Minibinder substitutions against an Actinoplanes DUF2267 domain-containing protein

Target sequence: MGGVDVFWRRVSGEGFVTPGSMAEVRALAPHFAEDGYQEAVEAGLLAGAEAFGEMVPALVKLAAPDHPASRLLWPSRWNDDLMTSMVEADDVREISDLLANSPLEEWAERCRVALAAEFYLPELSDEIVEIVARDAREVADLFAAAAAAGDAIFVRVVA

Starting binder: NLSFLLAGLPPDRQVEVLIFIYHFRRAYHEFIRKLRKGEESPEEVFEEFKRKVEELLEKLLAS

Structure prediction before any mutation:
């Protein structure tokens, strides 16, 4: 039901070479306990949605189902061995436009019942709603910075 | 990994442990951030972190 961490890492939209090994993945998008995590987060290059990480993309899809960019936060093409994907720079801009102009905290409250159903929970506590809203805001801030720089975003799942 | 450790718990208990883990990781990062910045004494930063962890544990055990 939960326990999935998702990390979004800004990368250059030009000339970026997709990691081909877990060592390269860890160097680029370290999770909580890996070297470089604190530095990447403090530099504004990495955002994580921990423990409930799948709820952030789900929230966006549920809150803005008619917006074309709402489905792009969870990419369609994955490297299943490394559990990684990419959001291209043009899509980053579209996602950023959506998220920057959206009341993410109100979305989390409005969608709490639908989110609970999506993840097979009888309900979401106020605390989970607050966690998802906080994580969504941090992801939105990362995408805004990425869009301003013309970056793509590398996505890593830790399950 | 995290999913494996939780598998033996009832679903409502799994959720409470995940909430604890979420907040613990963020408290730990704040602790490390403050130590690296050096604006407060290491002893004060550690006591703040310890109090936060004690609060989180009390909440988890009371649930």
């Amino acid at each position: 039901m939960g326990g999935v961490d998702v990390f979004w890492r800004r990368v250059s939209g030009e000339g970026f070479v997709t990691p081909g090994s877990m060592a390269e993945v860890r160097a680029l998008a370290p999770h909580f306990a890996e070297d470089g995590y604190q530095e990447a987060v403090e530099a504004g290059l990495l955002a994580g949605a921990e423990a409930f990480g799948e709820m952030v993309p789900a929230l966006v899809k549920l809150a803005a189902p008619d917006h074309p960019a709402s489905r792009l936060l969870w990419p369609s093409r994955w490297n299943d061995d490394l559990m990684t994907s990419m959001v291209e720079a043009d899509d980053v801009r579209e996602i950023s436009d959506l998220l920057a102009n959206s009341p993410l905290e109100e979305w989390a409250e409005r969608c709490r019942v639908a989110l609970a159903a999506e993840f097979y929970l009888p309900e979401l506590s106020d605390e989970i709603v607050e966690i998802v809203a906080r994580d969504a805001r941090e992801v939105a801030d990362l995408f805004a910075a990425a869009a301003a720089a013309g970056d793509a975003i590398f996505v890593r799942v830790v399950a | 990994n995290l999913s494996f450790l939780l598998a033996g718990l009832p679903p409502d208990r799994q959720v409470e442990v995940l909430i604890f883990i979420y907040h613990f990781r963020r408290a730990y990062h704040e602790f490390i951030r403050k130590l690296r910045k050096g604006e407060e004494s290491p002893e004060e930063v550690f006591e703040e972190f310890k109090r936060k962890v004690e609060e989180l544990l009390e909440k988890l055990l009371a649930s």

The site combines the target's N-terminus, hydrophobic residues such as Phe32, Phe52 and Ile131, and many acidic side chains. The binder, 63 residues long, meets it mainly through helix 2. All structures and binding outcomes here are computed by a model, not measured. Each step is compared with the reference, the best design up to that point.

Step 1 is Tyr22Gln/Lys59Gln. Binder Tyr22, in helix 2, lies against target Glu50, Ile131 and Asp135 and hydrogen-bonds to Asp135, while Lys59, in helix 3, forms a salt bridge with target Glu127. Predicted binding is greatly reduced, and the model cannot place the variant reliably. Losing the ring, the charge or both could be responsible.

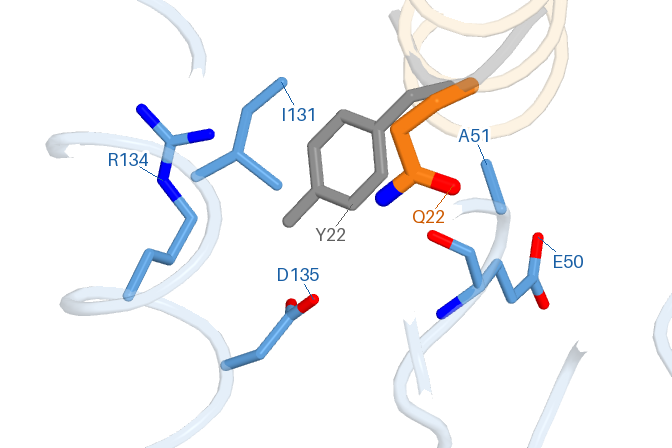
Tyr22Gln overlaid on the earlier pose near target Glu50, Ile131 and Asp135, with the old side chain gray, the new orange and target residues blue. Each close-up shows one of several predicted models, with close polar atoms joined by dashes; some don't hold up in repeat predictions, and the text doesn't count them.

Step 2 is His29Arg, in helix 2. The histidine rests on target Phe32 and Tyr37 and hydrogen-bonds to Gln38. Predicted binding is essentially unchanged, so the reference stays. Arginine gains a salt bridge with target Glu50 but gives up Phe32 and the side-chain hydrogen bond to Gln38, perhaps an even trade.

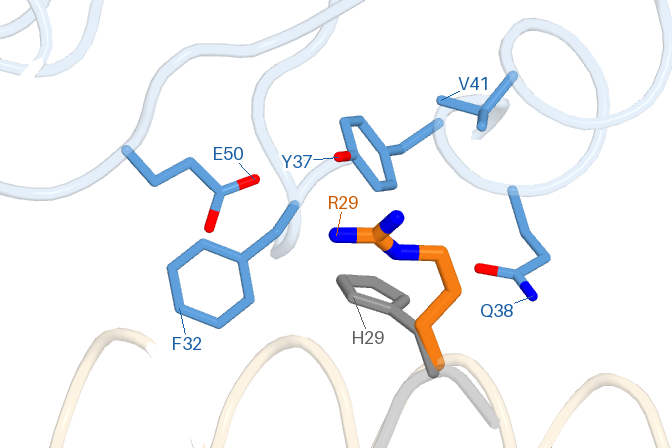
His29Arg with target Phe32, Tyr37, Gln38 and Glu50.

Step 3 is Val15Ile/Ile19Tyr, both in helix 2. Val15 only grazes target Met1, Phe52, Leu121 and Ile128, whereas Ile19 nestles against Phe52, Glu127, Ile128 and Ile131. The pair is predicted to impair binding severely, with no dependable pose. Tyrosine may be too bulky for this largely hydrophobic patch, though it is not tested alone.

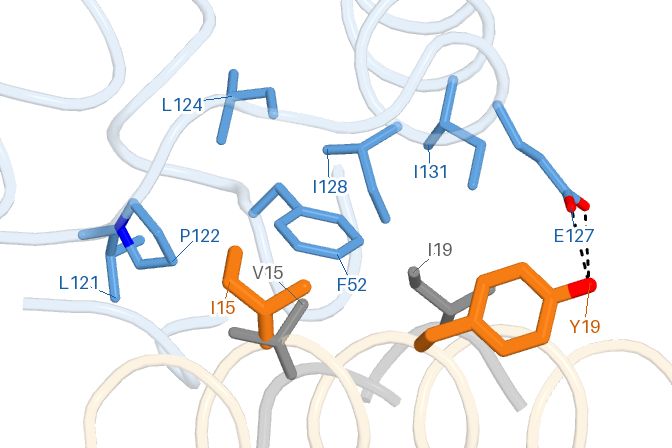
Val15Ile/Ile19Tyr with target Phe52, Leu121, Ile128 and Ile131.

Step 4 is Leu18Gln/His29Tyr. Leu18, in helix 2, covers target Gly2, Gly3, Ala51 and Phe52, and His29 meets target Phe32, Tyr37 and Gln38. The variant is far inferior by the score, and its placement is uncertain. A polar amide probably suits the nonpolar surface under Leu18 poorly, but the tyrosine may also contribute.

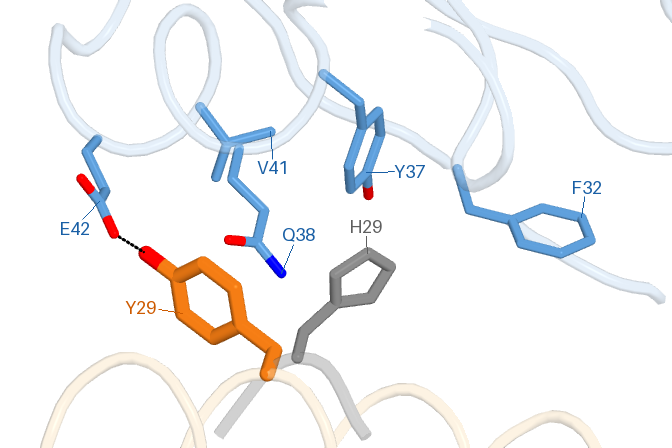
His29Tyr with target Phe32, Tyr37 and Gln38.

Step 5 is Arg26Phe/Tyr28Leu, in helix 2. Arg26 pairs with target Glu138 while sitting near the like charge of Arg134, and Tyr28 leans on target Phe32. This design is predicted to bind much worse and has no credible pose. Removing a salt bridge and an aromatic contact together may account for that.

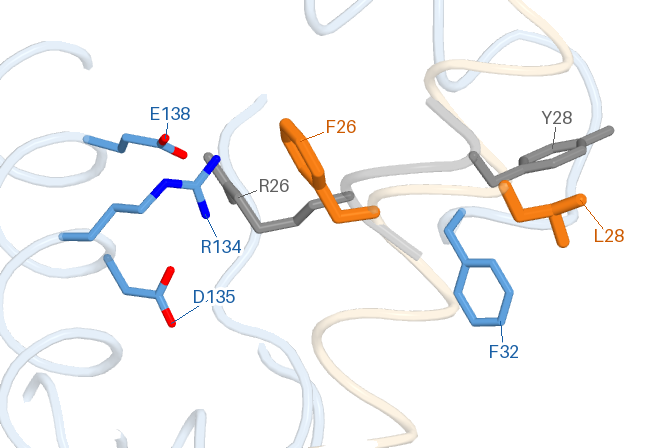
Arg26Phe/Tyr28Leu with target Phe32, Arg134 and Glu138.

Step 6 is Tyr28Phe/Arg36Gln. Tyr28 contacts target Phe32, and Arg36, farther along helix 2, forms a salt bridge with target Glu39. Predicted binding stays about level, and neither change is kept. Phe28 still meets target Phe32, while Gln36 merely brushes Gln38. The hydroxyl and the salt bridge both appear dispensable.

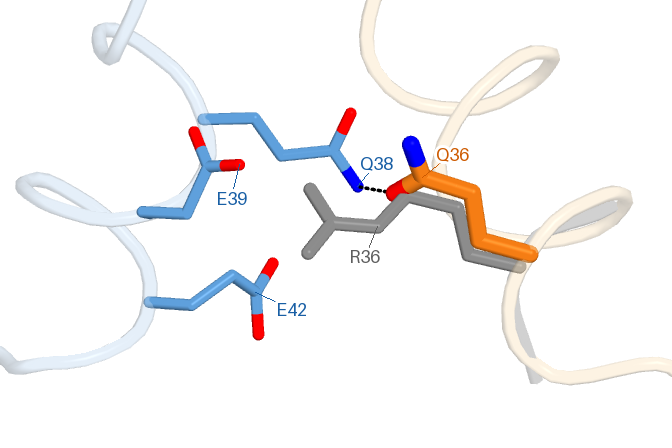
Arg36Gln with target Gln38, Glu39 and Glu42.

Step 7 is Ser3Arg/Leu6Ile, in helix 1. Ser3 hardly reaches target Gly2, and Leu6 has no persistent target contact. Predicted binding is improved, and this variant becomes the reference. Arg3 hydrogen-bonds to the backbone of target Gly2, lies on Gly3 and forms a salt bridge with Glu54; Ile6 stays out of contact. A long cation plausibly suits this acidic edge, although the substitutions are never separated.

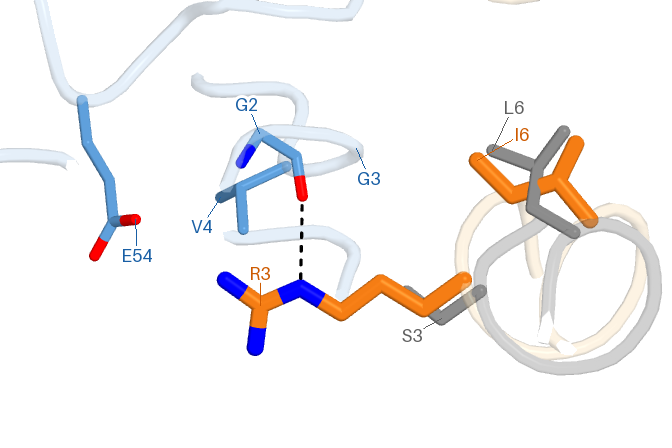
Ser3Arg/Leu6Ile with target Gly2, Gly3 and Glu54.

Step 8 is Leu18Thr/Tyr22Trp. Leu18 sits over target Gly2, Gly3, Ala51 and Phe52, and Tyr22 spans target Glu50, Ile131 and Asp135. Together the changes are predicted to impair binding heavily, leaving the pose unresolved. Threonine may underfill its patch, and tryptophan is larger than tyrosine and lacks the hydroxyl. Either could be the cause.

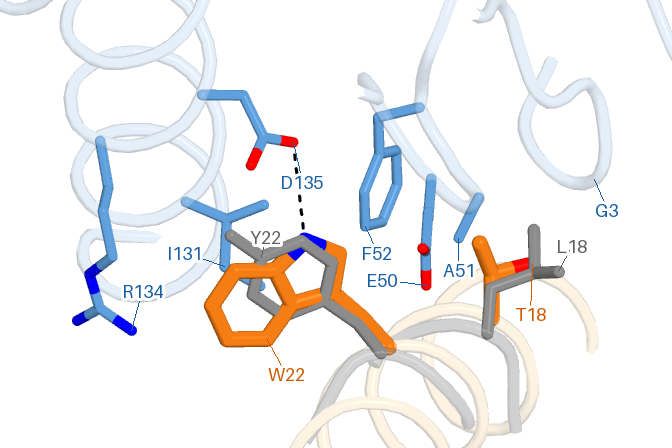
Leu18Thr/Tyr22Trp with target Ala51, Phe52, Ile131 and Asp135.

Step 9 is Arg36Lys. In the current reference, Arg36 touches target Gln38 and forms salt bridges with Glu39 and Glu42. The variant is comparable by the score and is not adopted. Lysine retains only the Glu39 pairing, again suggesting that these peripheral charge pairs add little.

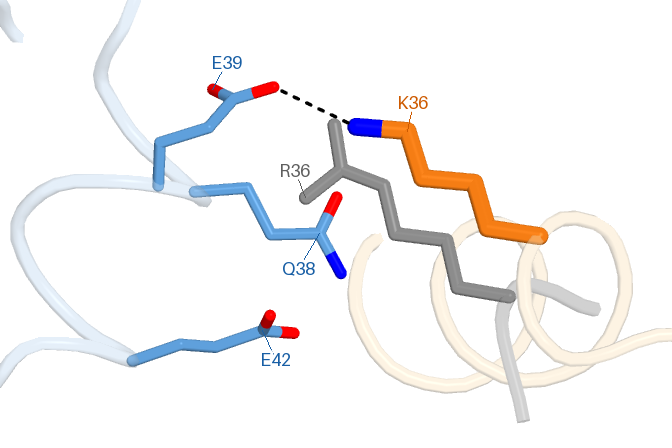
Arg36Lys with target Gln38, Glu39 and Glu42.

Step 10 is Gln14Phe/Arg26Gln. Gln14, in helix 2, rests on target Met1, and Arg26 pairs with target Glu138 beside Arg134. Predicted binding is sharply reduced. Phe14 still contacts Met1, and Gln26 hydrogen-bonds to Arg134 but loses Glu138. Binder Arg25 also loses its salt bridge to target Glu50, and Arg3 its hydrogen bond to Gly2. The lost polar contacts may outweigh any relief of charge repulsion.

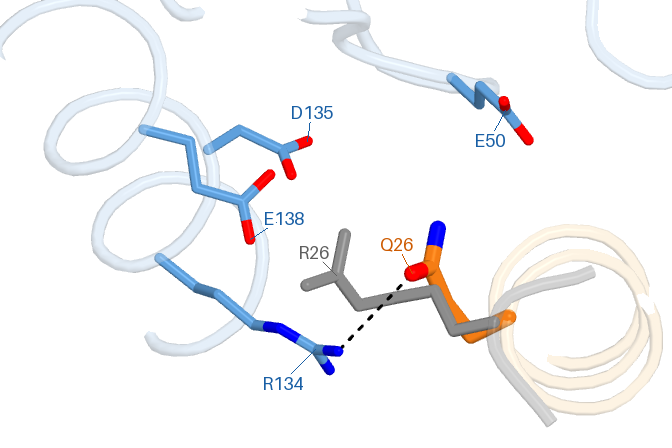
Arg26Gln with target Glu50, Arg134 and Glu138.

Step 11 is Leu2Ala, in helix 1, where the leucine lies against target Gly3 and Ala51. The variant is predicted to bind worse. Alanine makes no lasting contact, and binder Arg3 loses its hydrogen bond to target Gly2 while picking up Val4 and Ala159. Leucine's reach probably helps seat this end of the binder.

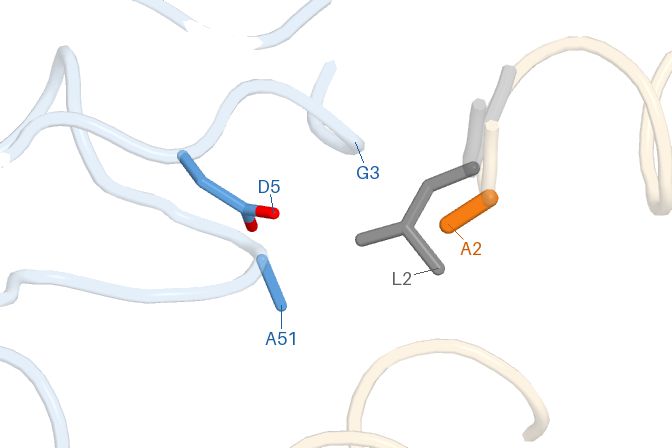
Leu2Ala with target Gly3, Asp5 and Ala51.

Step 12 is Arg26Trp/His29Gln. Arg26 has its salt bridge to target Glu138, and His29 contacts target Tyr37 and hydrogen-bonds to Gln38. The result is inferior by the score. Trp26 lies against target Arg134 without the salt bridge, whereas Gln29 preserves histidine's contacts and adds packing and a hydrogen bond at Phe32. Position 26 is the likelier cause, since every variant lacking its arginine fares worse, though each carries another change.

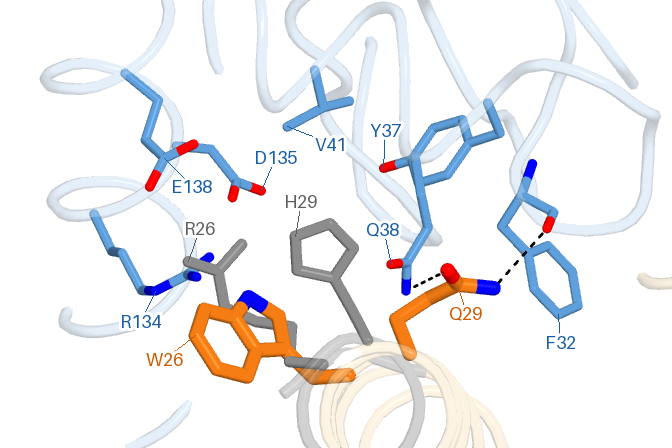
Arg26Trp/His29Gln with target Phe32, Gln38, Arg134 and Glu138.

Step 13 is Leu18Phe, replacing the side chain that covers target Gly2, Gly3, Ala51 and Phe52. It is predicted to impair binding. The ring keeps the glycines and Phe52 but loses Ala51, and binder Arg25 no longer forms its salt bridge with target Glu50. Shape seems to matter here as well as hydrophobicity.

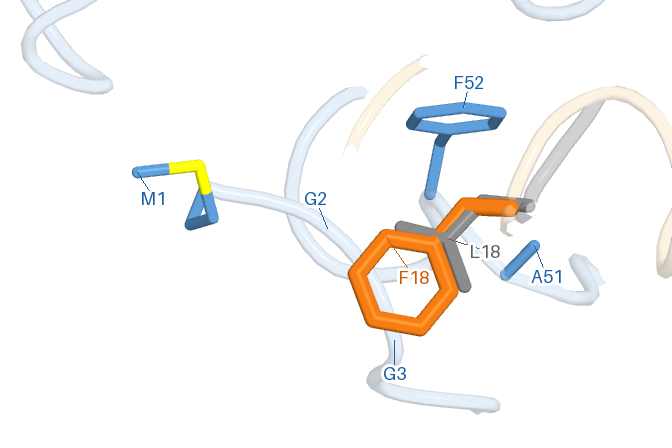
Leu18Phe with target Gly2, Gly3, Ala51 and Phe52.

Step 14 is Val15Ile/His29Arg. Val15 skims target Phe52, Leu121 and Ile128, and His29 sits against target Tyr37 and Gln38. The pair is predicted to improve binding, and both are carried forward. Ile15 packs against target Met1 and Leu121, while Arg29 hydrogen-bonds to Tyr37 and forms a salt bridge with Glu50. His29Arg alone was neutral on the starting design, so the gain may need Ile15 or the altered helix 1. The result also points to Ile19Tyr as the likely problem in step 3.

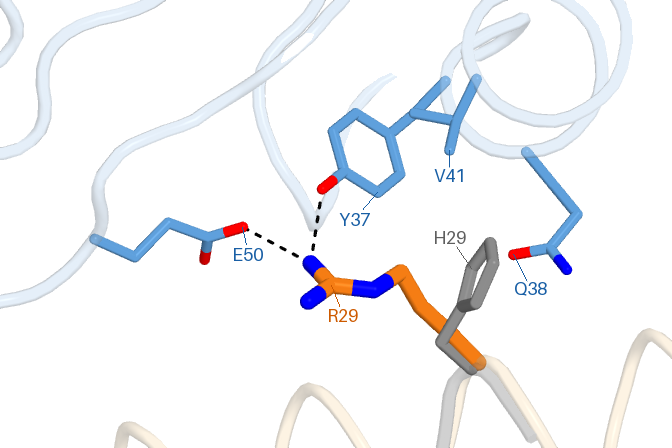
His29Arg with target Tyr37, Gln38 and Glu50.

Step 15 is Glu16Pro, at a helix 2 position with no regular target contact. The variant is superior by the score and becomes the reference. Proline makes no steady contact either; binder Arg3 gains target Met1, and Ile15 loses Leu121. These shifts do not explain the gain, though removing a negative charge may help against so acidic a target.

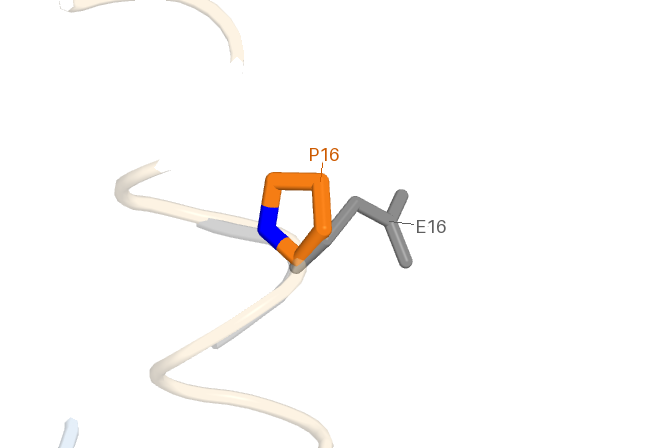
Glu16Pro, with no target residue near enough to be drawn.

Step 16 is Tyr22Leu. The tyrosine contacts target Glu50 and Ile131 and hydrogen-bonds to Asp135. Predicted binding is drastically reduced, and no trustworthy pose emerges. Leucine offers neither the ring nor the hydroxyl. Alongside the glutamine and tryptophan variants, this suggests that the site needs tyrosine's particular shape and polar tip.

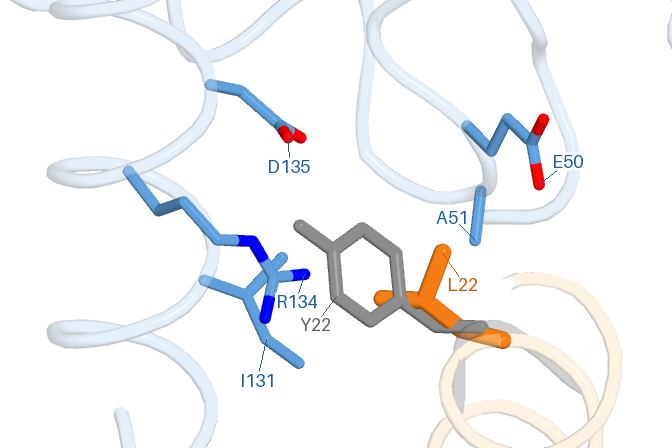
Tyr22Leu with target Glu50, Ile131 and Asp135.

The best design overall is the step 15 variant, Ser3Arg/Leu6Ile/Val15Ile/Glu16Pro/His29Arg. It is predicted to bind far better than the start, with a confidently modelled interface.

Final binder: NLRFLIAGLPPDRQIPVLIFIYHFRRAYREFIRKLRKGEESPEEVFEEFKRKVEELLEKLLAS

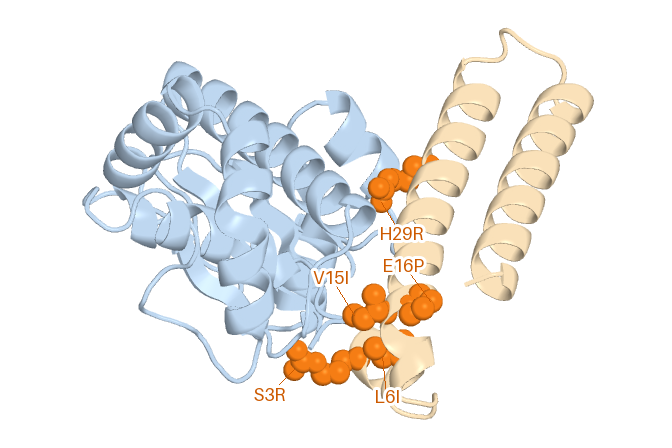
The final complex, with the target pale blue, the binder pale orange and side chains that differ from the start as orange spheres.

The predictions favor a closely fitted core on binder helix 2: Leu18 over target Gly2, Gly3, Ala51 and Phe52, Ile19 against Phe52, Ile128 and Ile131, and Tyr22 reaching Asp135. In helix 1, Leu2 supplies further nonpolar contact. The evidence is most direct for binder positions 2, 18 and 22, where single substitutions reduce predicted binding.

Around this core, the predictions favor positive side chains facing the target's acids: binder Arg3 at Glu54, Arg26 at Glu138 and Arg29 at Glu50, although none is shown to help alone. Binder Arg25 pairs with target Asp5 and Glu50, and His23 and Lys59 with Glu127, but their individual roles are untested. Binder position 15 accepts isoleucine, 16 prefers proline to glutamate, 28 tolerates phenylalanine, and 36 is permissive. The changes to avoid are shortening Leu2, altering the size or polarity of Leu18, Ile19 or Tyr22, and probably removing the charge of Arg26.